Mutating a minibinder against a GFA family protein

The target was a GFA family protein from a Rhodobiaceae bacterium, possibly a single domain of it.

Target sequence: MTHKGSCQCGAIAIEVTGEPALAAHCHCLDCQKSGGAGHLSFAFYPEAQVKVTGELTRYASKTDAGNMMTRSFCPVCGSRILGESDGVPGMTGVALGVLDESDDIAPAMSFYAKRLRKWDHLAEAIPAFDELPPRK

Starting binder, 63 residues: QRYADLTPEEREQRLEMLRAIRRRYPDAGEEDLYMRLSVALGRPAEDYFVTEEMIDEVIRESQ

Computed backbone of the complex, before any changes:
Amino acid sequence: MTHKGSCQCGAIAIEVTGEPALAAHCHCLDCQKSGGAGHLSFAFYPEAQVKVTGELTRYASKTDAGNMMTRSFCPVCGSRILGESDGVPGMTGVALGVLDESDDIAPAMSFYAKRLRKWDHLAEAIPAFDELPPRK
Amino acid sequence: QRYADLTPEEREQRLEMLRAIRRRYPDAGEEDLYMRLSVALGRPAEDYFVTEEMIDEVIRESQ
Repeated sequence: MTHKGSCQCGAIAIEVTGEPALAAHCHCLDCQKSGGAGHLSFAFYPEAQVKVTGELTRYASKTDAGNMMTRSFCPVCGSRILGESDGVPGMTGVALGVLDESDDIAPAMSFYAKRLRKWDHLAEAIPAFDELPPRK
Repeated sequence: QRYADLTPEEREQRLEMLRAIRRRYPDAGEEDLYMRLSVALGRPAEDYFVTEEMIDEVIRESQ
């Protein structure tokens, strides 16, 4: 199975193959700010299953869990394309909003439900979770 | 018990995440559920004290 997509202006093309490892909605503040939205929705794939054509700009920042998260976007139109955490190396998150005809990709859960904005809402029929603290 | 096992709430939250994944991927085995949970957590699932026994429990429930 193959899903194709692009940024708004077409300078970036994306193709993913196979099933994602997971799809989810994220309501964290970083997703809100980087997407200019109440949440972003992603499907995560082994990086070998993701093909990107075009030049992305990247912004790296440290997450609350201490991992580096790199967020990638189109430098021409701003479309958010990828998210990659060094806590799960070899996995690439692809923004669902840039994948065309991807209704067959079903998010399994929502994260950071505590950060839900009053003008947004949680997806029905799937569970929502807050951030889990690590335990060692 | 400062370093003790997960509290019942902590355990149940992890089980609920595994159940959500198993509902979406009903054929997922132990390794597959571990990997998908690690993706969901953004870190290896063992950092959150998720055990093989917890994963097996979820598989058995959904058979």

The target's site combined a largely hydrophobic strand surface (A21, L22, F44, M91) with several loops, notably A106 to F111 and the proline-rich C-terminal stretch from I126 to K136. The binder met it with two helices and its loops. All structures and binding outcomes here were computed, not measured. Mutations are always in the binder, and each trial was built on and compared with the current lead, initially the starting design.

Trial 1. E16D shortened a first-helix glutamate lying against target F129. R36K replaced a second-helix arginine that touched target A21 and hydrogen-bonded to the backbone of P20 and A21. The modelled variant was seemingly no different as a binder, and the starting design stayed. D16 still reached F129, while K36 kept only the bond to A21. A new bond from binder R23 to the target's A125 backbone may have compensated.

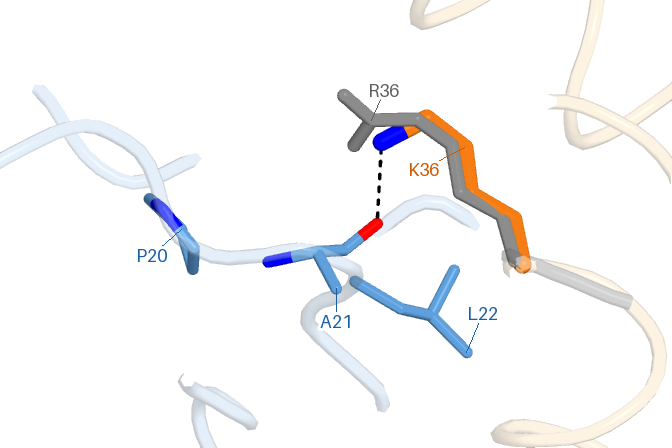
R36K beside target P20, A21 and L22, with the old side chain gray, the new one orange and target residues blue. Throughout, dashed lines are the polar contacts of just the one model drawn; only those that persist from model to model count as bonds in the text.

Trial 2. Y25F removed the hydroxyl from a loop tyrosine that touched target L22 and hydrogen-bonded to the P20 backbone. E30Q neutralized a second-helix residue with no persistent target contact. The predicted interaction was strengthened, and this variant became the current lead. F25 lay against E19, A21 and L22, while Q30 remained uninvolved. A plain ring may suit this mostly nonpolar patch by avoiding the cost of stripping water from a hydroxyl, though the two mutations were not separated.

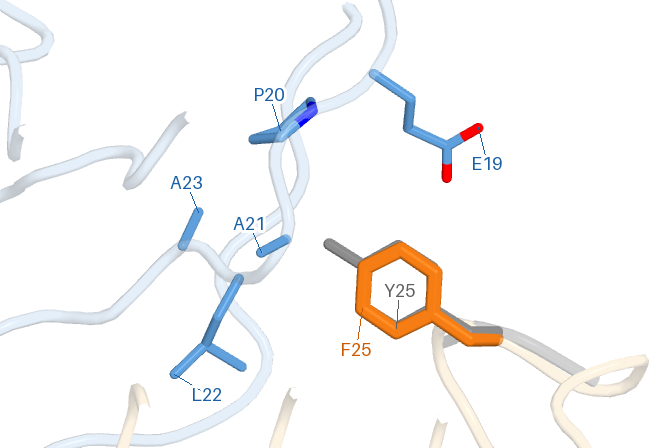
Y25F with target residues E19 to A23.

Trial 3. A20M enlarged a first-helix alanine touching target P127, and F25Y restored the hydroxyl to the ring lying on E19, A21 and L22. The binder was predicted to grip far more loosely than the current lead. M20 reached F129 as well as P127, but Y25 retained only L22, and binder Q13, R14 and R24 all lost contacts. Extra bulk or the returning hydroxyl may have shifted the first helix.

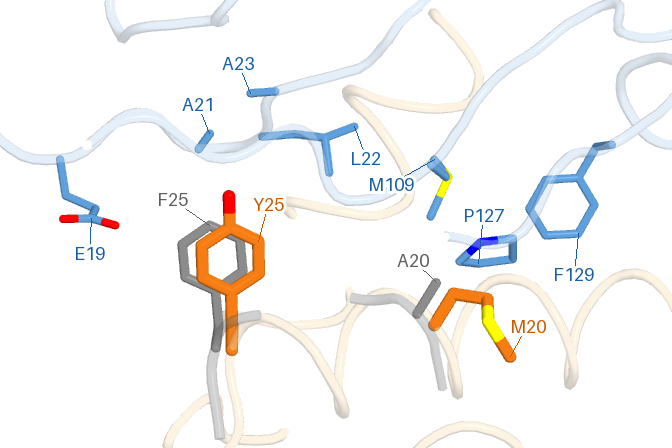
F25Y and A20M, with target residues including A21, L22, P127 and F129.

Trial 4. R36M removed the arginine bonded to the target's P20 and A21 backbone. R43H replaced a loop arginine that hydrogen-bonded to target N67 but sat near the like-charged R135. The computed interaction was far weaker than the current lead's. No reliable binding arrangement emerged, so there were no new contacts to interpret. Methionine cannot donate the side-chain hydrogen bonds that arginine and lysine had supplied at 36, a plausible but unisolated cause.

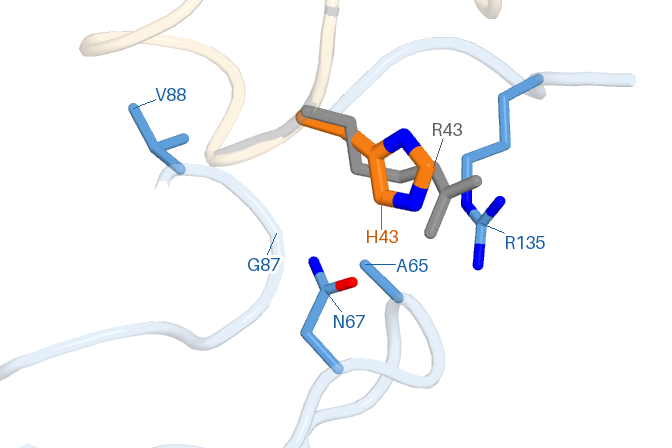
R43H with target A65, N67, G87, V88 and R135.

Trial 5. E10M changed a first-helix residue touching target P134, A40V enlarged a second-helix alanine against F111, and D47E lengthened a loop residue whose backbone bonded to that of K136. Modelled binding weakened greatly. Yet the old contacts survived, V40 added L22, and E47 formed a salt bridge with R135. The contacts did not explain the loss, although a branched valine might fit poorly in the helix where alanine had sat.

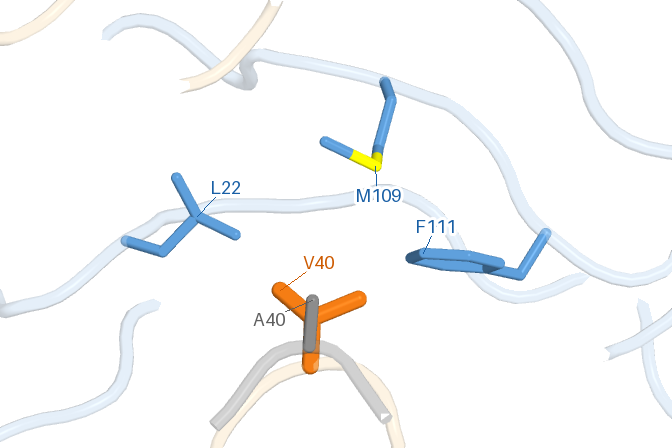
A40V with target L22, M109 and F111.

Trial 6. R14K replaced a first-helix arginine that touched target P133 and bonded to the P134 backbone. F25V removed the ring from E19, A21 and L22, and A40S put a hydroxyl on the alanine facing F111. Predicted affinity fell sharply. The complex could not be modelled with confidence. Shrinking one hydrophobic contact and making another polar could both have hurt, but no single mutation could be blamed.

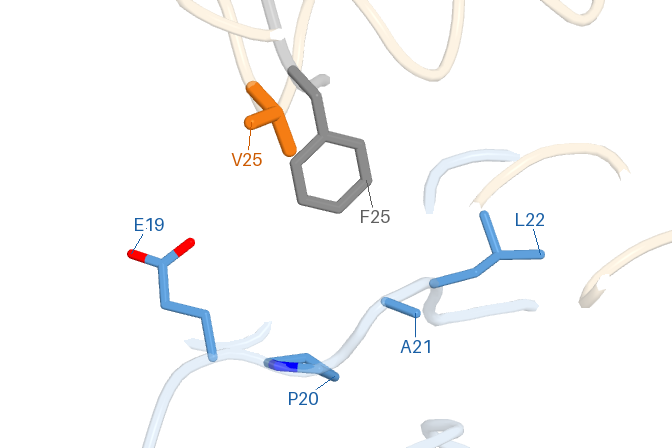
F25V with target E19, P20, A21 and L22.

Trial 7. A20T changed the alanine on target P127, F25Y again altered the ring on E19, A21 and L22, and F49A trimmed a loop phenylalanine lying against R135 and K136. The modelled variant was seemingly a weaker binder. T20 added A108 and M109, while A49 kept only K136. As in trial 3, Y25 touched L22 alone and binder R24 lost target A106, suggesting that tyrosine seated this region less well.

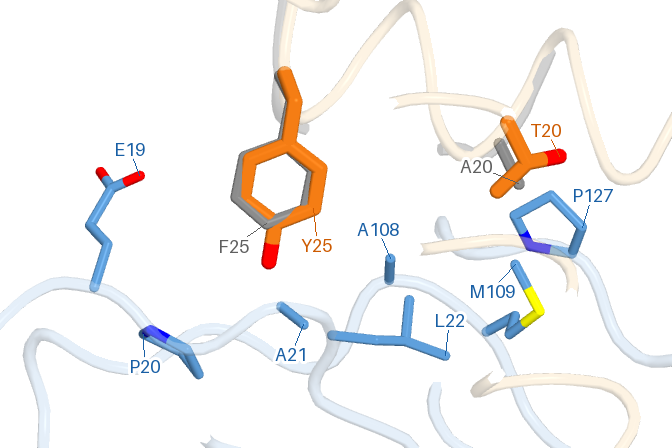
F25Y and A20T, with target residues including A21, L22, A108, M109 and P127.

Trial 8. R14V replaced the arginine at target P133 and P134, and D27N neutralized a loop aspartate with no lasting target contact. R43G deleted the side chain that bonded to N67 and lay near R135. The predicted interaction was greatly strengthened, and all three mutations entered the current lead. V14 stayed on P133, N27 remained uninvolved, and G43 only grazed G87 and V88. Binder R2 and L6 now reached P134, and M17 traded F111 for M109. Relief of repulsion from R135 and a better nonpolar fit at P133 were both plausible, but neither was tested alone.

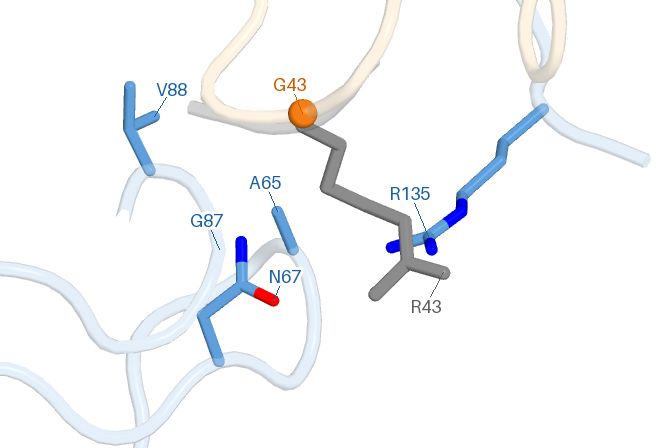
R43G with target A65, N67, G87, V88 and R135.

Trial 9. G42A added a methyl to a loop glycine whose backbone bonded to target N67, and D47F replaced the aspartate paired with the K136 backbone. The binder was expected to hold the target more loosely than the current lead. Both backbone bonds persisted and F47 touched R135, but binder R2 and L6 left P134 and V14 left P133. The changed loop may have drawn the target's tail away from these residues.

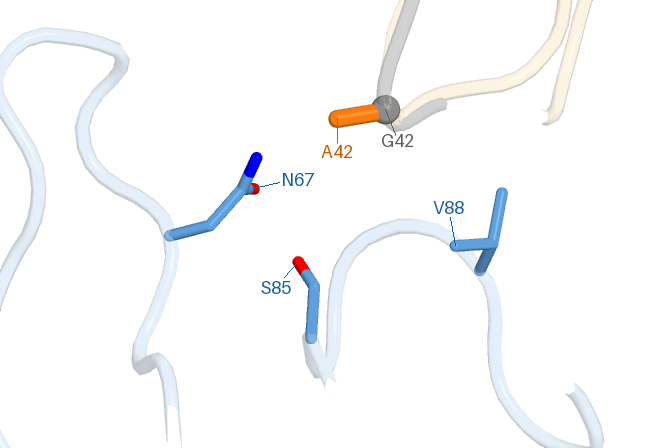
G42A with target N67, S85 and V88.

Trial 10. D47Y changed the same residue beside target K136, and Y48V removed the neighbouring ring, which rested on R135. This pair gave a far weaker computed interaction than the current lead. Y47 kept the backbone bond and took up R135, while V48 touched P133. Binder R2 and L6 again lost P134, and R36 lost a salt bridge with target E19. Moving the ring one position earlier apparently could not preserve the original fit.

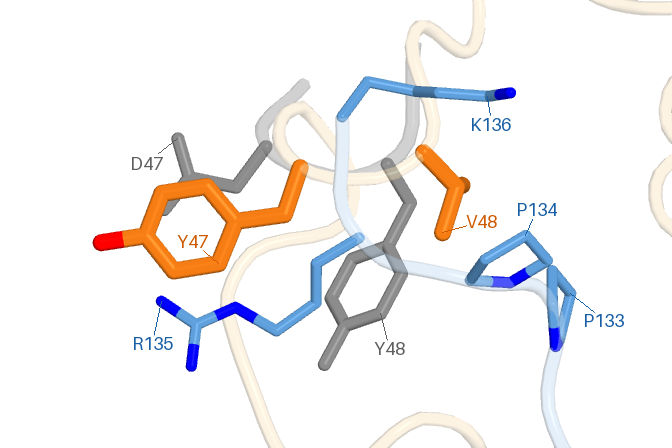
D47Y and Y48V with target residues P133 to K136.

Trial 11. L41F enlarged a second-helix leucine touching target P133, and P44I replaced a loop proline that just brushed G87. Binding weakened in the prediction. F41 and I44 met the same partners as before, so the contacts offered no explanation. A poorly fitting ring or the loss of proline's rigidity remained possibilities.

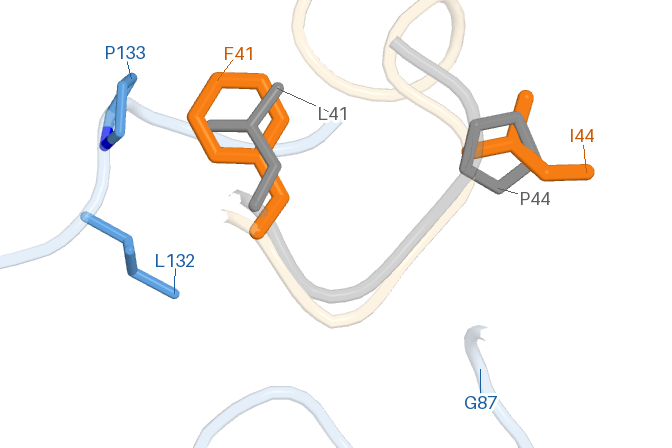
L41F and P44I with target G87, L132 and P133.

Trial 12. R2K changed a residue near the binder's N-terminus that touched target P134. L41K put a charge on the leucine against P133, and E46N altered a loop residue whose backbone bonded to K136. Predicted affinity dropped steeply. K2 and N46 had no persistent partners, K41 shifted to L132, and binder L6 and E10 lost P134. A lysine among these nonpolar residues may have unsettled the hold on the target's tail.

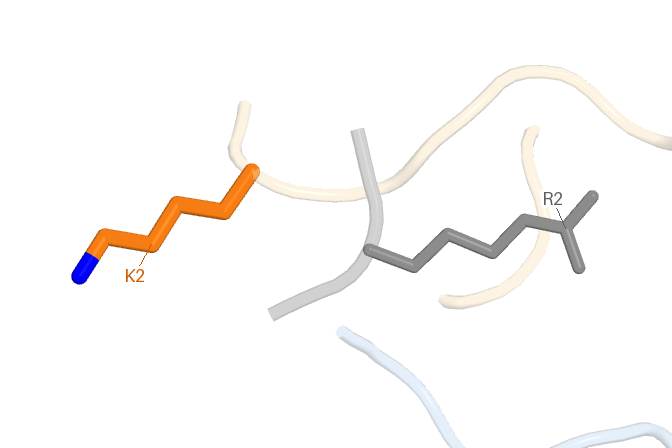
R2K, with the old binder laid onto the new pose and no target residue close enough to draw.

Trial 13. E16R reversed the charge beside target F129, and F25L replaced the ring that now lay on E19 and A21. In the model, this appeared to be a weaker binder. R16 kept F129 and bonded to the A128 backbone, but L25 made no stable contact, and binder R2, L6 and V14 lost the target's prolines. Leucine probably lacked the ring's reach and flat face, though R16 may also have contributed.

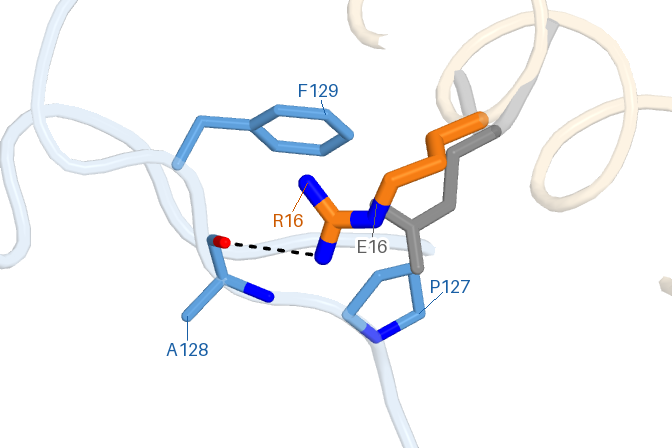
E16R with target P127, A128 and F129.

Trial 14. Q13Y replaced a first-helix glutamine that touched target F129 and P133 and bonded to the E131 backbone. D47Y again changed the residue paired with K136. The predicted interaction was weakened. Both positions kept their contacts, Y13 added a bond to the D130 backbone, and binder M17 swapped M109 for F111. Nothing here clearly accounted for the decline.

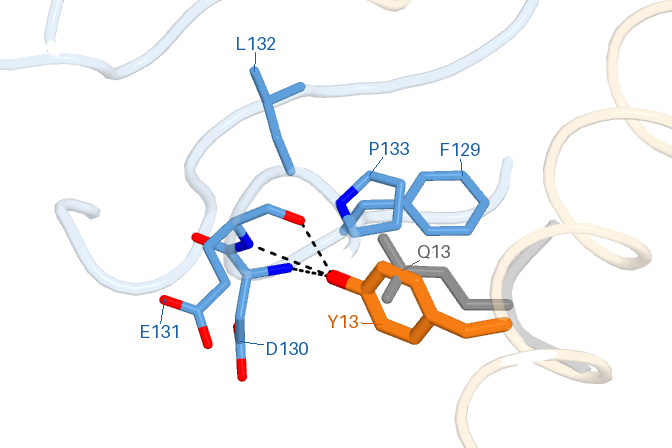
Q13Y with target residues F129 to P133.

Trial 15. M17V shortened the first-helix methionine spanning target M109, F129 and P133, and L41I reshaped the leucine on P133. The binder's expected grip was much looser than the current lead's. Both new residues lost P133, with I41 barely reaching L132, and binder R2 and L6 left P134. Side chains branching close to the backbone probably failed to fill the space around P133.

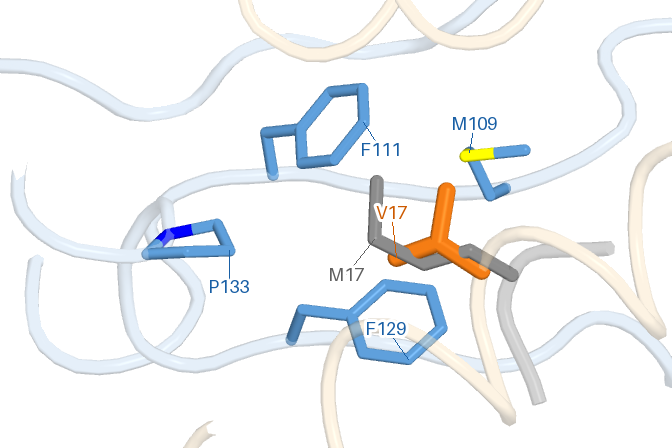
M17V with target M109, F111, F129 and P133.

Trial 16. M17L changed that methionine again. R24I removed a first-helix arginine that touched target A106 and A108 and bonded to the backbone of A106 and P107. The computed interaction was far weaker than the current lead's. L17, like V17, missed P133, I24 kept only A108, and binder R2, L6 and E10 lost P134. Methionine's reach and arginine's hydrogen bonds may both have mattered.

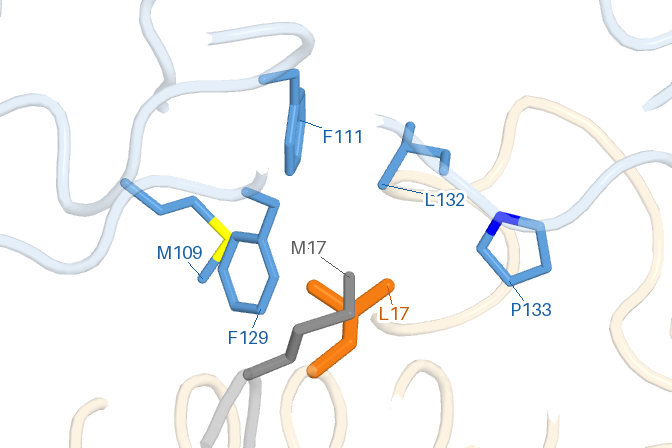
M17L with target M109, F111, F129, L132 and P133.

The best design overall came from trial 8 and carried R14V, Y25F, D27N, E30Q and R43G. It was predicted to bind far better than the starting design, with a confidently modelled interface.

Final sequence: QRYADLTPEEREQVLEMLRAIRRRFPNAGQEDLYMRLSVALGGPAEDYFVTEEMIDEVIRESQ

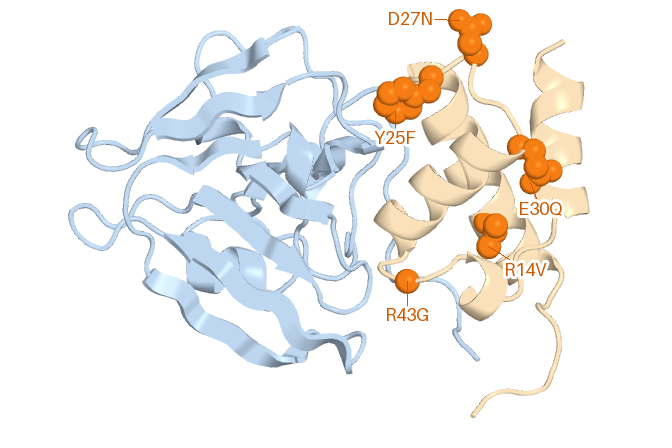
The final complex, with the target pale blue, the binder pale orange and side chains that differ from the start as orange spheres.

The predictions favored a binder that enclosed the target's P133 and P134, using V14, L41 and a long, flexible M17, supported by R2, L6 and E10. On the strand surface they favored phenylalanine at binder 25 and hydrophobic M35 and V39, with small alanines at 20 and 40 facing target P127 and F111. Polar anchoring came largely through the target's backbone, from binder Q13, R24 and R36. The binder's loop bonded to target N67 and K136 through its own backbone and laid Y48 and F49 against R135 and K136, with glycine favored at 43.

The predictions argued against shortening binder 17, giving up phenylalanine at 25, placing charge at 41 or an aromatic at 47, removing the hydrogen-bond donors at 24 and 36, and perhaps holding a positive charge near target R135. Because every trial combined mutations, these preferences remain inferences. Added contacts often accompanied weaker predicted binding, particularly when the hold on the target's prolines slipped.